Student: The target is an acylphosphatase from Gammaproteobacteria, possibly one domain of a longer protein: MQKKAINCIVSGRVQGVGFRMSTSQQCKLLGLKGWVRNLDNGNVEVYVCGDQNLLIQIHKWLLHGPSLAKVINVECVNTDYQEYEDFSIR
The starting binder is a nanobody: EVQLVESGGGLVQPGGSLRLSCAASGGDANLNNAGWFRQAPGKEREFVAAINTRRGLTAYADSVKGRFTISADNSKNTAYLQMNSLKPEDTAVYYCAKKRKGEFADWGQGTLVTVSS

Backbone model:
């Protein structure tokens, strides 16, 4: 399976609702690597790399997020693959 | 060196149920972090379900959520996929997978599920 990477910007009510922790849990469960962080503008940024089919799965999950989130938009772009050993919260 | 063997596939009518099993043996045979994938004719292999038994977490593809349940029995080194309310679209070869170093890396040979009226 070919490894790829996406960078996603998640907007809405997405900070302070467990979004980063839940994203980390989902990515680890799916076997995806990378990181997630809060942005100063209130958005969440996710870099995730791994199998293309699993990247599709996490992209779909980000459209909804955890139960307390209200996701308005998720914009993902293909980006350069970088090797990570785990998935971290930044 | 770990070996994964799927079983339980077969022919079933729409609306029916099947339970797939995945037995692990050899090396590090635990299935604390297991997954199920499937591949229909002419399509890429797709994610179905994953489980982390120690953290009590599961994930499902949207197409199977509410109908399929992944579980594992650590005493038997066996993972299961309970498939209810089967549809023709669920017809595929189903693969069990186990993680190494956080990625699905060990795979079984697959078991065929055919859902046909």
């Amino acid at each position: 399976m070919q490894k790829k990477a996406i960078n996603c910007i998640v907007s809405g009510r997405v900070q302070g609702v467990g979004f980063r922790m839940s994203t980390s849990q989902q990515c680890k469960l799916l076997g995806l690597k990378g990181w997630v962080r809060n942005l100063d503008n209130g958005n969440v940024e996710v870099y995730v790399c791994g199998d293309q089919n699993l990247l599709i799965q996490i992209h779909k999950w980000l459209l909804h997020g955890p139960s307390l989130a209200k996701v308005i938009n998720v914009e993902c772009v293909n980006t350069d693959y970088q090797e990570y050993e785990d998935f971290s919260i930044r | 060196e770990v070996q994964l063997v799927e079983s339980g596939g077969g022919l079933v009518q729409p609306g029916g149920s099947l339970r797939l099993s995945c037995a692990a043996s050899g090396g590090d045979a635990n299935l604390n972090n297991a997954g199920w994938f499937r591949q229909a004719p002419g399509k890429e292999r797709e994610f179905v379900a994953a489980i982390n038994t120690r953290r009590g977490l599961t994930a499902y593809a949207d197409s199977v959520k509410g109908r399929f349940t992944i579980s594992a029995d650590n005493s038997k080194n066996t993972a299961y996929l309970q498939m209810n309310s089967l549809k023709p679209e669920d017809t595929a070869v189903y693969y069990c997978a186990k993680k190494r170093k956080g990625e699905f890396a060990d795979w079984g040979q697959g078991t065929l599920v055919t859902v046909s009226s």
Where do they meet?

Tutor: On the target, mostly along helical residues: Gln25, Lys28, Leu29, Leu30, Asn53, Leu54 and Gln57, with Lys3 on a strand and Lys33 in a loop. From the binder, Phe37 and Phe47 of the framework cover Leu54, and Phe47 also reaches Leu30 and Gln57. In CDR2, Ala50 and Ala59 rest against Leu29, and Leu57 lies on Gln25. In CDR3, the Lys99 side chain hydrogen-bonds to the backbone of Lys28 and Leu29, Phe104 covers Leu30, and Glu103 forms a salt bridge with Lys3. Both chains are numbered straight through, not by an antibody scheme. The structures are models, and every change in binding is a prediction, not a measurement. Each mutant is built on the baseline, the best design so far.

Student: Evaluate Asn33→Arg: better binder, worse binder, or equivalent?

Tutor: Worse binder, by a large predicted margin. Asn33, in CDR1, has no steady contact with the target in the baseline. With Arg33 the model no longer settles on a trustworthy complex, so no new contact can be read, and the contacts don't explain the loss.

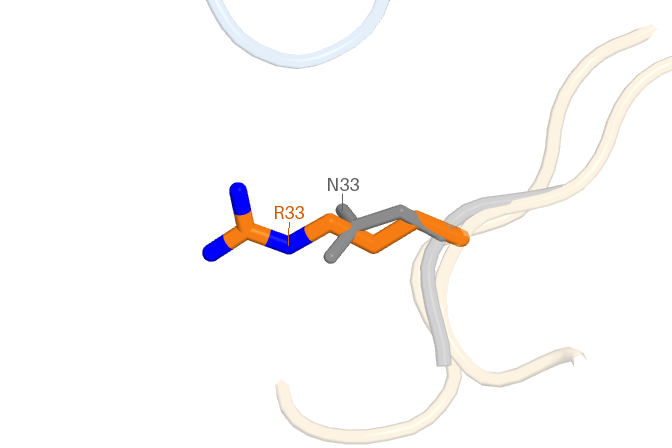
Asn33→Arg, with the old side chain gray and the new one orange; no target residue (blue) is close enough to be drawn. Throughout, dashed lines are the polar contacts of just the one model drawn; some don't hold up in repeat predictions, and the text doesn't count them.

Student: Is binding to the target enhanced by the Phe104→Tyr mutant?

Tutor: No, it is predicted to be diminished, plainly but not drastically. Tyr104, in CDR3, still covers the target's Leu30, and its side chain gains a hydrogen bond to the backbone of Leu29. Meanwhile the binder's Lys99 loses its own bond to Leu29. The likely reading is that one polar contact is traded for another, with no net gain.

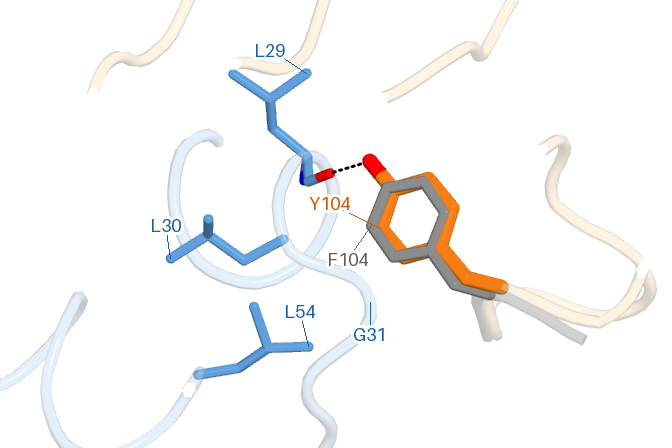
Phe104→Tyr beside the target's Leu29, Leu30, Gly31 and Leu54.

Student: Is binding to the target diminished in the Ala50→Ile/Ile51→Lys/Leu57→Ser mutant?

Tutor: Yes, it is predicted to be greatly diminished. All three sit in CDR2. In the baseline Ala50 rests on Leu29, Ile51 only grazes it, and Leu57 covers Gln25. The mutant's complex is too uncertain to show what replaces those contacts. Bulk at 50, charge at 51 and lost greasy surface at 57 could each hurt, but this mutant cannot separate them.

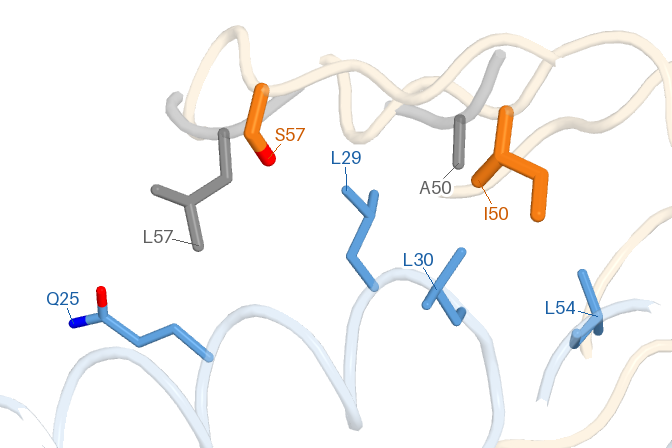
Ala50→Ile and Leu57→Ser near the target's Gln25, Leu29, Leu30 and Leu54.

Student: Evaluate Ala50→Val/Ile51→Trp/Glu103→Gln: better binder, worse binder, or equivalent?

Tutor: Worse binder, and the predicted drop is large. Two replacements fall in CDR2 where the binder meets Leu29; the third is in CDR3, where Glu103 pairs with the target's Lys3. Gln is neutral, so it cannot keep that salt bridge, which probably costs something. The model gives no reliable interface, and the blame stays shared.

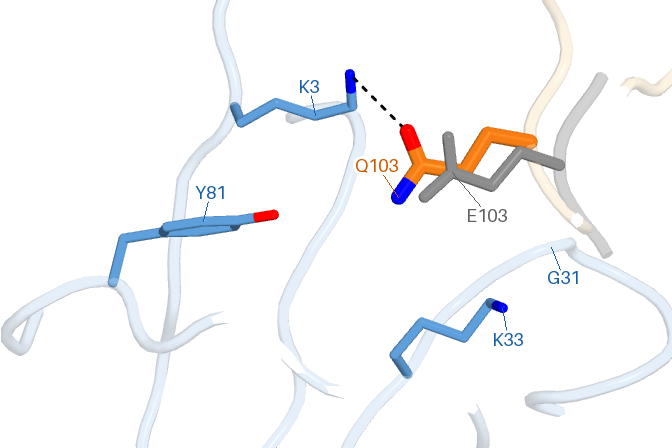
Glu103→Gln near the target's Lys3, Gly31, Lys33 and Tyr81.

Student: Is binding to the target enhanced by the Arg55→Tyr/Leu57→Arg/Thr58→Gly mutant?

Tutor: No, the prediction is a severe loss. In the baseline these CDR2 residues contribute unequally: Arg55 brushes Gln25, Leu57 covers it, and Thr58 lightly touches Gln26 and Leu29. Swapping Leu57 for a charged side chain gives up the main greasy contact, a plausible cause, though the three replacements are not tested apart and the new pose is unclear.

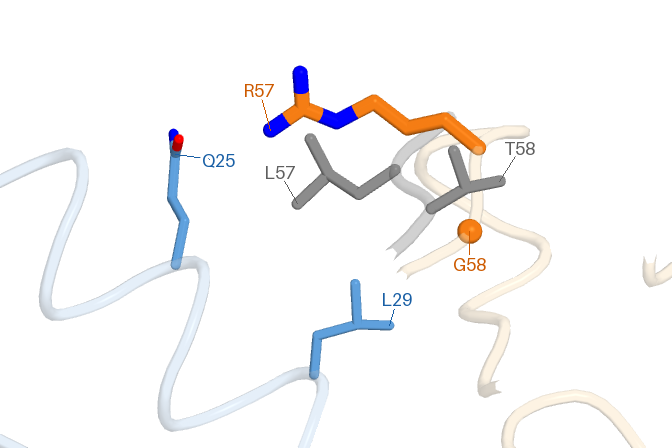
Leu57→Arg and Thr58→Gly near the target's Gln25 and Leu29.

Student: Is binding to the target diminished in the Thr58→Met/Lys99→Trp/Lys101→Ile mutant?

Tutor: Yes, strongly diminished, according to the model. Thr58 makes only light contact, but Lys99 in CDR3 hydrogen-bonds through its side chain to the backbone of Lys28 and Leu29. Trp is a poor stand-in for Lys in that role, which may matter. Lys101 bonds to Lys33 through its own backbone, so Ile need not remove that bond directly. No dependable complex emerges to settle the question.

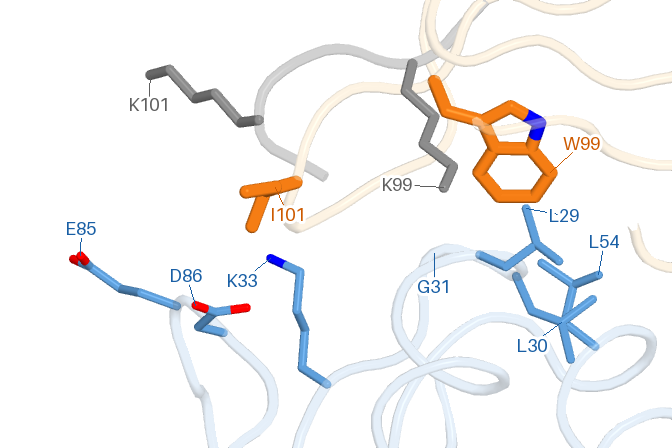
Lys99→Trp and Lys101→Ile, laid onto the earlier design's pose, near the target's Leu29, Leu30, Gly31, Lys33, Leu54, Glu85 and Asp86.

Student: Evaluate Leu57→Trp/Ala59→Gly/Phe104→Leu: better binder, worse binder, or equivalent?

Tutor: Worse binder, with a large predicted penalty. All three baseline residues make nonpolar contacts: Leu57 on Gln25, Ala59 on Leu29, and Phe104 on Leu30. The replacements are nonpolar too, so greasiness alone does not seem to be enough; size and shape probably count. Which one does the damage is unknown, as the modelled interface is unreliable.

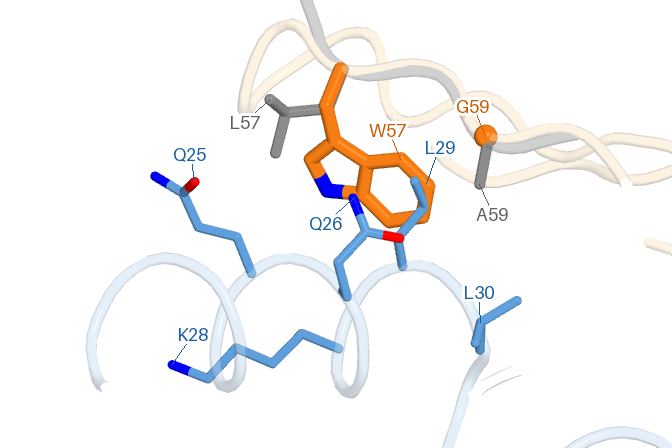
Leu57→Trp and Ala59→Gly, laid onto the earlier design's pose, near the target's Gln25, Gln26, Lys28, Leu29 and Leu30.

Student: Is binding to the target enhanced by the Ile51→Met/Leu57→Val/Phe104→Tyr mutant?

Tutor: No, it is predicted to be much diminished, even though the contacts can be read this time. Met51 grazes Leu29 just as Ile51 did. Val57 leaves Gln25 and sits on Leu29 instead, perhaps because it is shorter than Leu. Tyr104 keeps Leu30 and bonds to the Leu29 backbone. Framework Trp107 loses its contact with the target's Met1. Phe104→Tyr alone costs less than this, so the other two replacements, or the combination, seem to add to the loss.

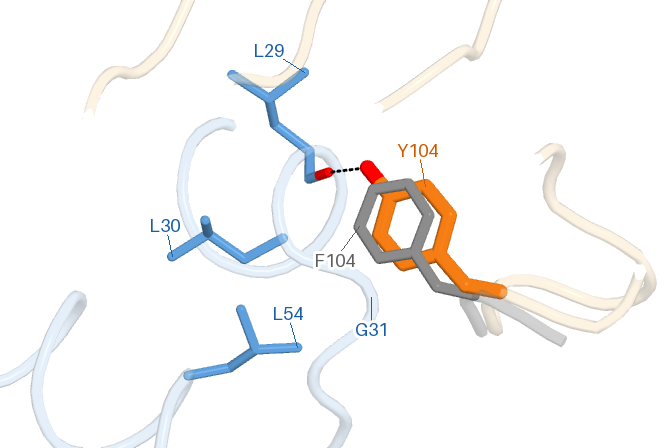
Phe104→Tyr in this mutant, beside the target's Leu29, Leu30, Gly31 and Leu54.

Student: Is binding to the target diminished in the Ala50→Val/Thr58→Gly/Phe104→Asp mutant?

Tutor: Yes, and by a wide predicted margin. Ala50 and Thr58 meet the Leu29 region from CDR2, while Phe104 covers Leu30 from CDR3. Asp puts a negative charge where an aromatic ring met a leucine, a likely mismatch. The other two replacements may contribute, and the model cannot place the mutant with confidence.

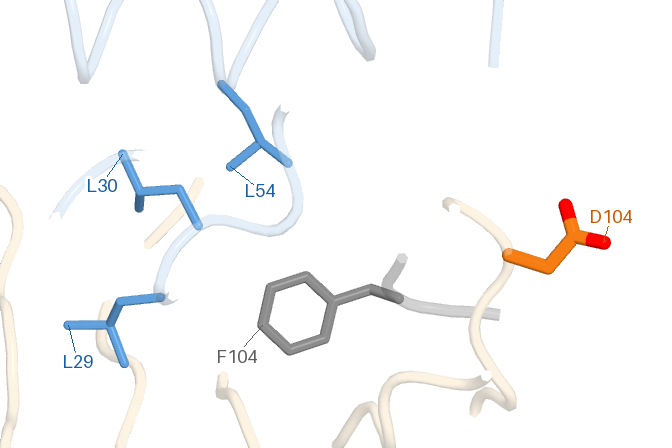
Phe104→Asp, laid onto the earlier design's pose, near the target's Leu29, Leu30 and Leu54.

Student: Evaluate Phe104→Arg, on its own: better binder, worse binder, or equivalent?

Tutor: Worse binder, with a large predicted loss, and here position 104 alone is responsible. The ring that covers Leu30 gives way to a long, positively charged chain, which probably suits a leucine-rich patch poorly. No convincing pose remains.

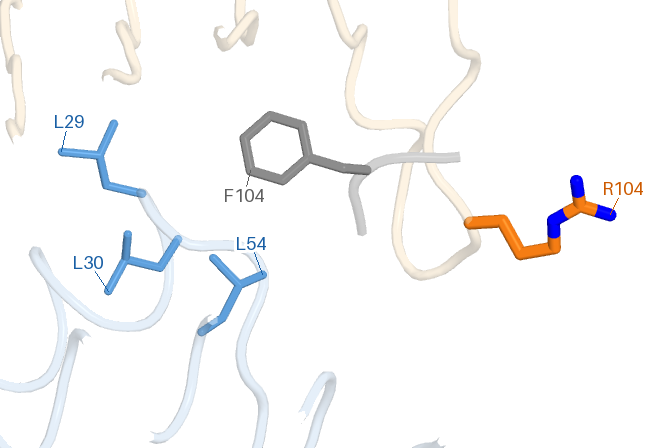
Phe104→Arg, laid onto the earlier design's pose, near the target's Leu29, Leu30 and Leu54.

Student: Is binding to the target enhanced by the Leu57→Ser mutant?

Tutor: No, it is predicted to be sharply diminished. This single CDR2 replacement is enough to lose a well-defined complex. Ser is smaller and more polar than Leu, so it likely cannot supply the same cover over Gln25.

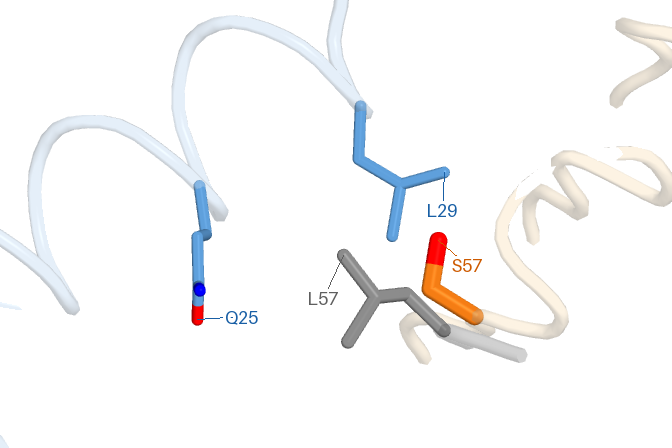
Leu57→Ser near the target's Gln25 and Leu29.

Student: Is binding to the target diminished in the Leu57→Lys mutant?

Tutor: Yes, greatly, by the same kind of prediction. Lys is long enough to reach, but it ends in a charge, so length alone does not appear to replace Leu57's nonpolar contact with Gln25. Again the modelled pose cannot be trusted.

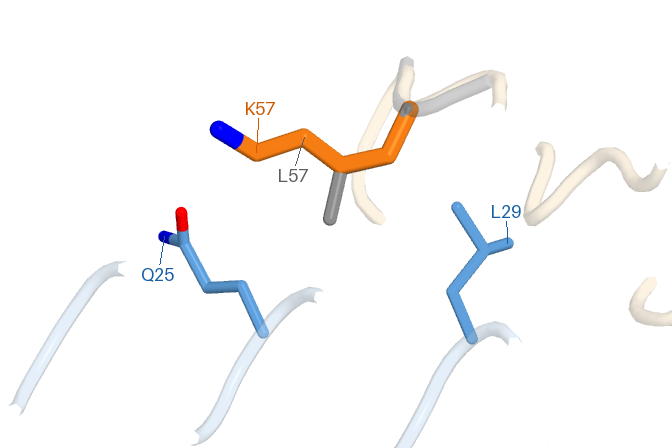
Leu57→Lys, laid onto the earlier design's pose, near the target's Gln25 and Leu29.

Student: Evaluate Ala50→Leu/Ile51→Arg/Lys99→Arg: better binder, worse binder, or equivalent?

Tutor: Worse binder, far worse in the prediction. Ala50 and Ile51 face Leu29 from CDR2, and Lys99 holds the backbone of Lys28 and Leu29 from CDR3. Arg keeps the positive charge of Lys99 but is bulkier. Whether that matters is hidden by the two CDR2 replacements and by an unsettled model.

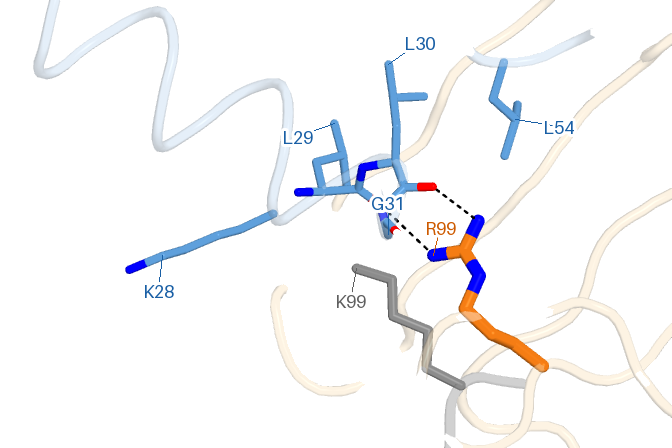
Lys99→Arg near the target's Lys28, Leu29, Leu30, Gly31 and Leu54.

Student: Is binding to the target enhanced by Ala50→Leu alone?

Tutor: No, the predicted binding is heavily diminished. So this replacement by itself is enough for a large loss. Ala50 is small and lies against Leu29; a bigger side chain probably crowds that spot. The model finds no firm arrangement for Leu50.

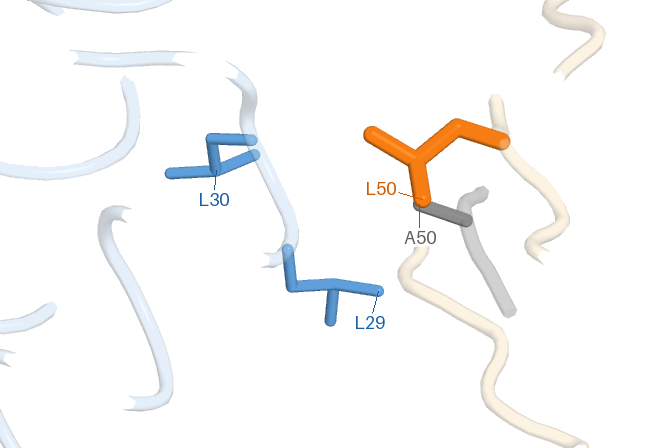
Ala50→Leu near the target's Leu29 and Leu30.

Student: Is binding to the target diminished in the Asn33→Arg/Lys99→Gln/Phe104→Tyr mutant?

Tutor: No; it is predicted to be enhanced, a plain improvement, and this mutant becomes the baseline. Gln99 keeps the side-chain hydrogen bonds to the backbone of both Lys28 and Leu29, while Tyr104 adds its own to Leu29 and covers Leu30 and Gly31. Arg33 lightly touches Lys28. Framework Tyr60 loses its backbone bond to Gln57. Arg33 and Tyr104 each score as losses alone, so the gain depends on Gln99 or on the combination. Perhaps neutral Gln shares this crowded spot with Tyr104 better than Lys does, but Lys99→Gln is never tested alone.

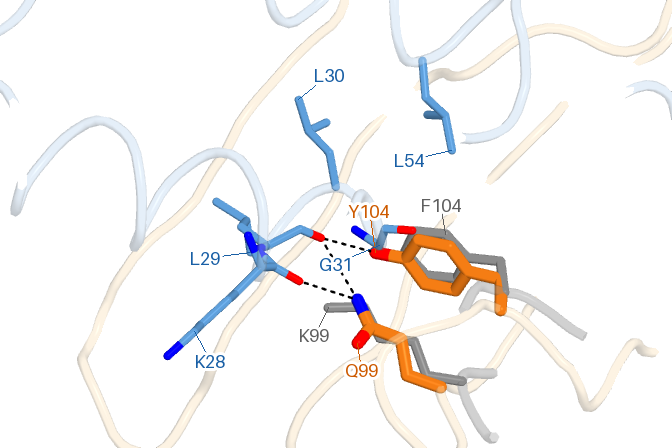
Lys99→Gln and Phe104→Tyr near the target's Lys28, Leu29, Leu30, Gly31 and Leu54.

Student: Now from the baseline carrying Arg33, Gln99 and Tyr104. Evaluate Asn52→Asp: better binder, worse binder, or equivalent?

Tutor: Better binder, again a plain predicted gain, so Asp52 joins the baseline. Residue 52, in CDR2, only skims Leu29 before and after. The visible change is elsewhere: the binder's Arg33 now rests firmly on the target's Lys28. The negative charge of Asp52 may help steady Arg33, though the target contacts don't show this directly.

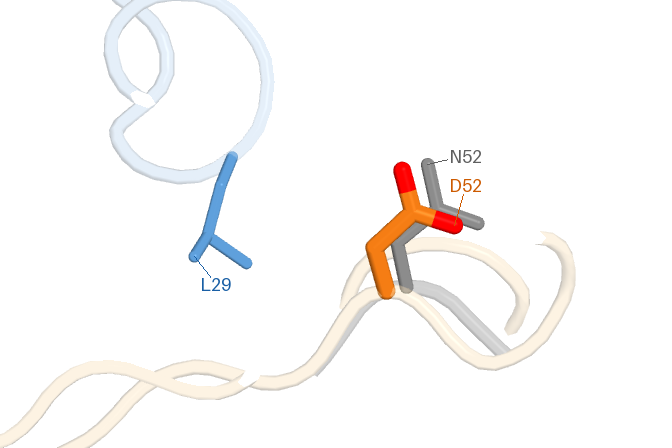
Asn52→Asp near the target's Leu29.

Student: With Asp52 included, is binding to the target enhanced by the Leu57→Arg/Ala59→Lys/Tyr104→Phe mutant?

Tutor: No, it is predicted to be severely diminished, and the baseline stays. Leu57 and Ala59 lose their nonpolar side chains over Gln25 and Leu29 to charged ones, and Phe104 lacks the hydroxyl needed for Tyr104's hydrogen bond to Leu29. Any of these could hurt; the uncertain pose doesn't say which dominates.

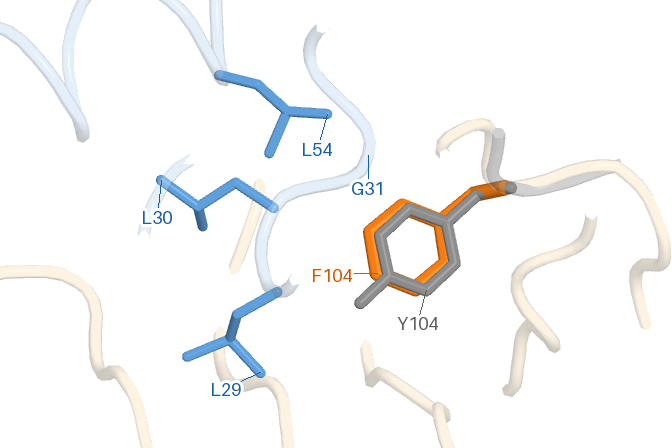
Tyr104→Phe, laid onto the earlier design's pose, near the target's Leu29, Leu30, Gly31 and Leu54.

Student: Which design stands at the end?

Tutor: The one carrying Asn33→Arg/Asn52→Asp/Lys99→Gln/Phe104→Tyr, predicted to bind far better than the start. In its model, Glu103 pairs with both Lys3 and Lys33, although it also lies near the like-charged Glu83, and framework Asp62 forms a salt bridge with Lys60. Whether it truly binds is unknown.
Final design: EVQLVESGGGLVQPGGSLRLSCAASGGDANLNRAGWFRQAPGKEREFVAAIDTRRGLTAYADSVKGRFTISADNSKNTAYLQMNSLKPEDTAVYYCAKQRKGEYADWGQGTLVTVSS

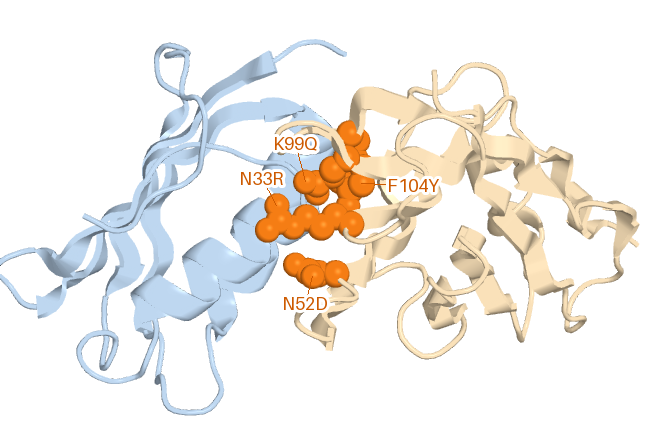
The whole final complex, with the target pale blue, the binder pale orange, and the side chains that differ from the start as orange spheres.

Student: What does this target want from a binder?

Tutor: The predictions favor a snug, mostly nonpolar surface over Leu29, Leu30 and Leu54, edged with well-placed polar groups. At 50 they favor small Ala: Leu fails alone, and Val and Ile fail in company. At 57 they favor Leu: Ser and Lys fail alone, while Val, Trp and Arg fail only alongside other replacements. At 104 they favor an aromatic ring over Leu30. Arg fails there alone, and Tyr helps only together with Arg33 and Gln99. At 99 they favor a side chain that hydrogen-bonds to the backbone of Lys28 and Leu29; Gln does so in the best design, while Trp and Arg are seen only in losing combinations. An acid at 103 suits Lys3 and Lys33, though its loss is never tested alone. Arg33 seems to depend on its partners, and Asp52 helps once they are present. Best avoided are bulk at 50, polar or charged replacements at 57, and charge at 104. The evidence at 51, 58 and 59 is too entangled for a firm rule.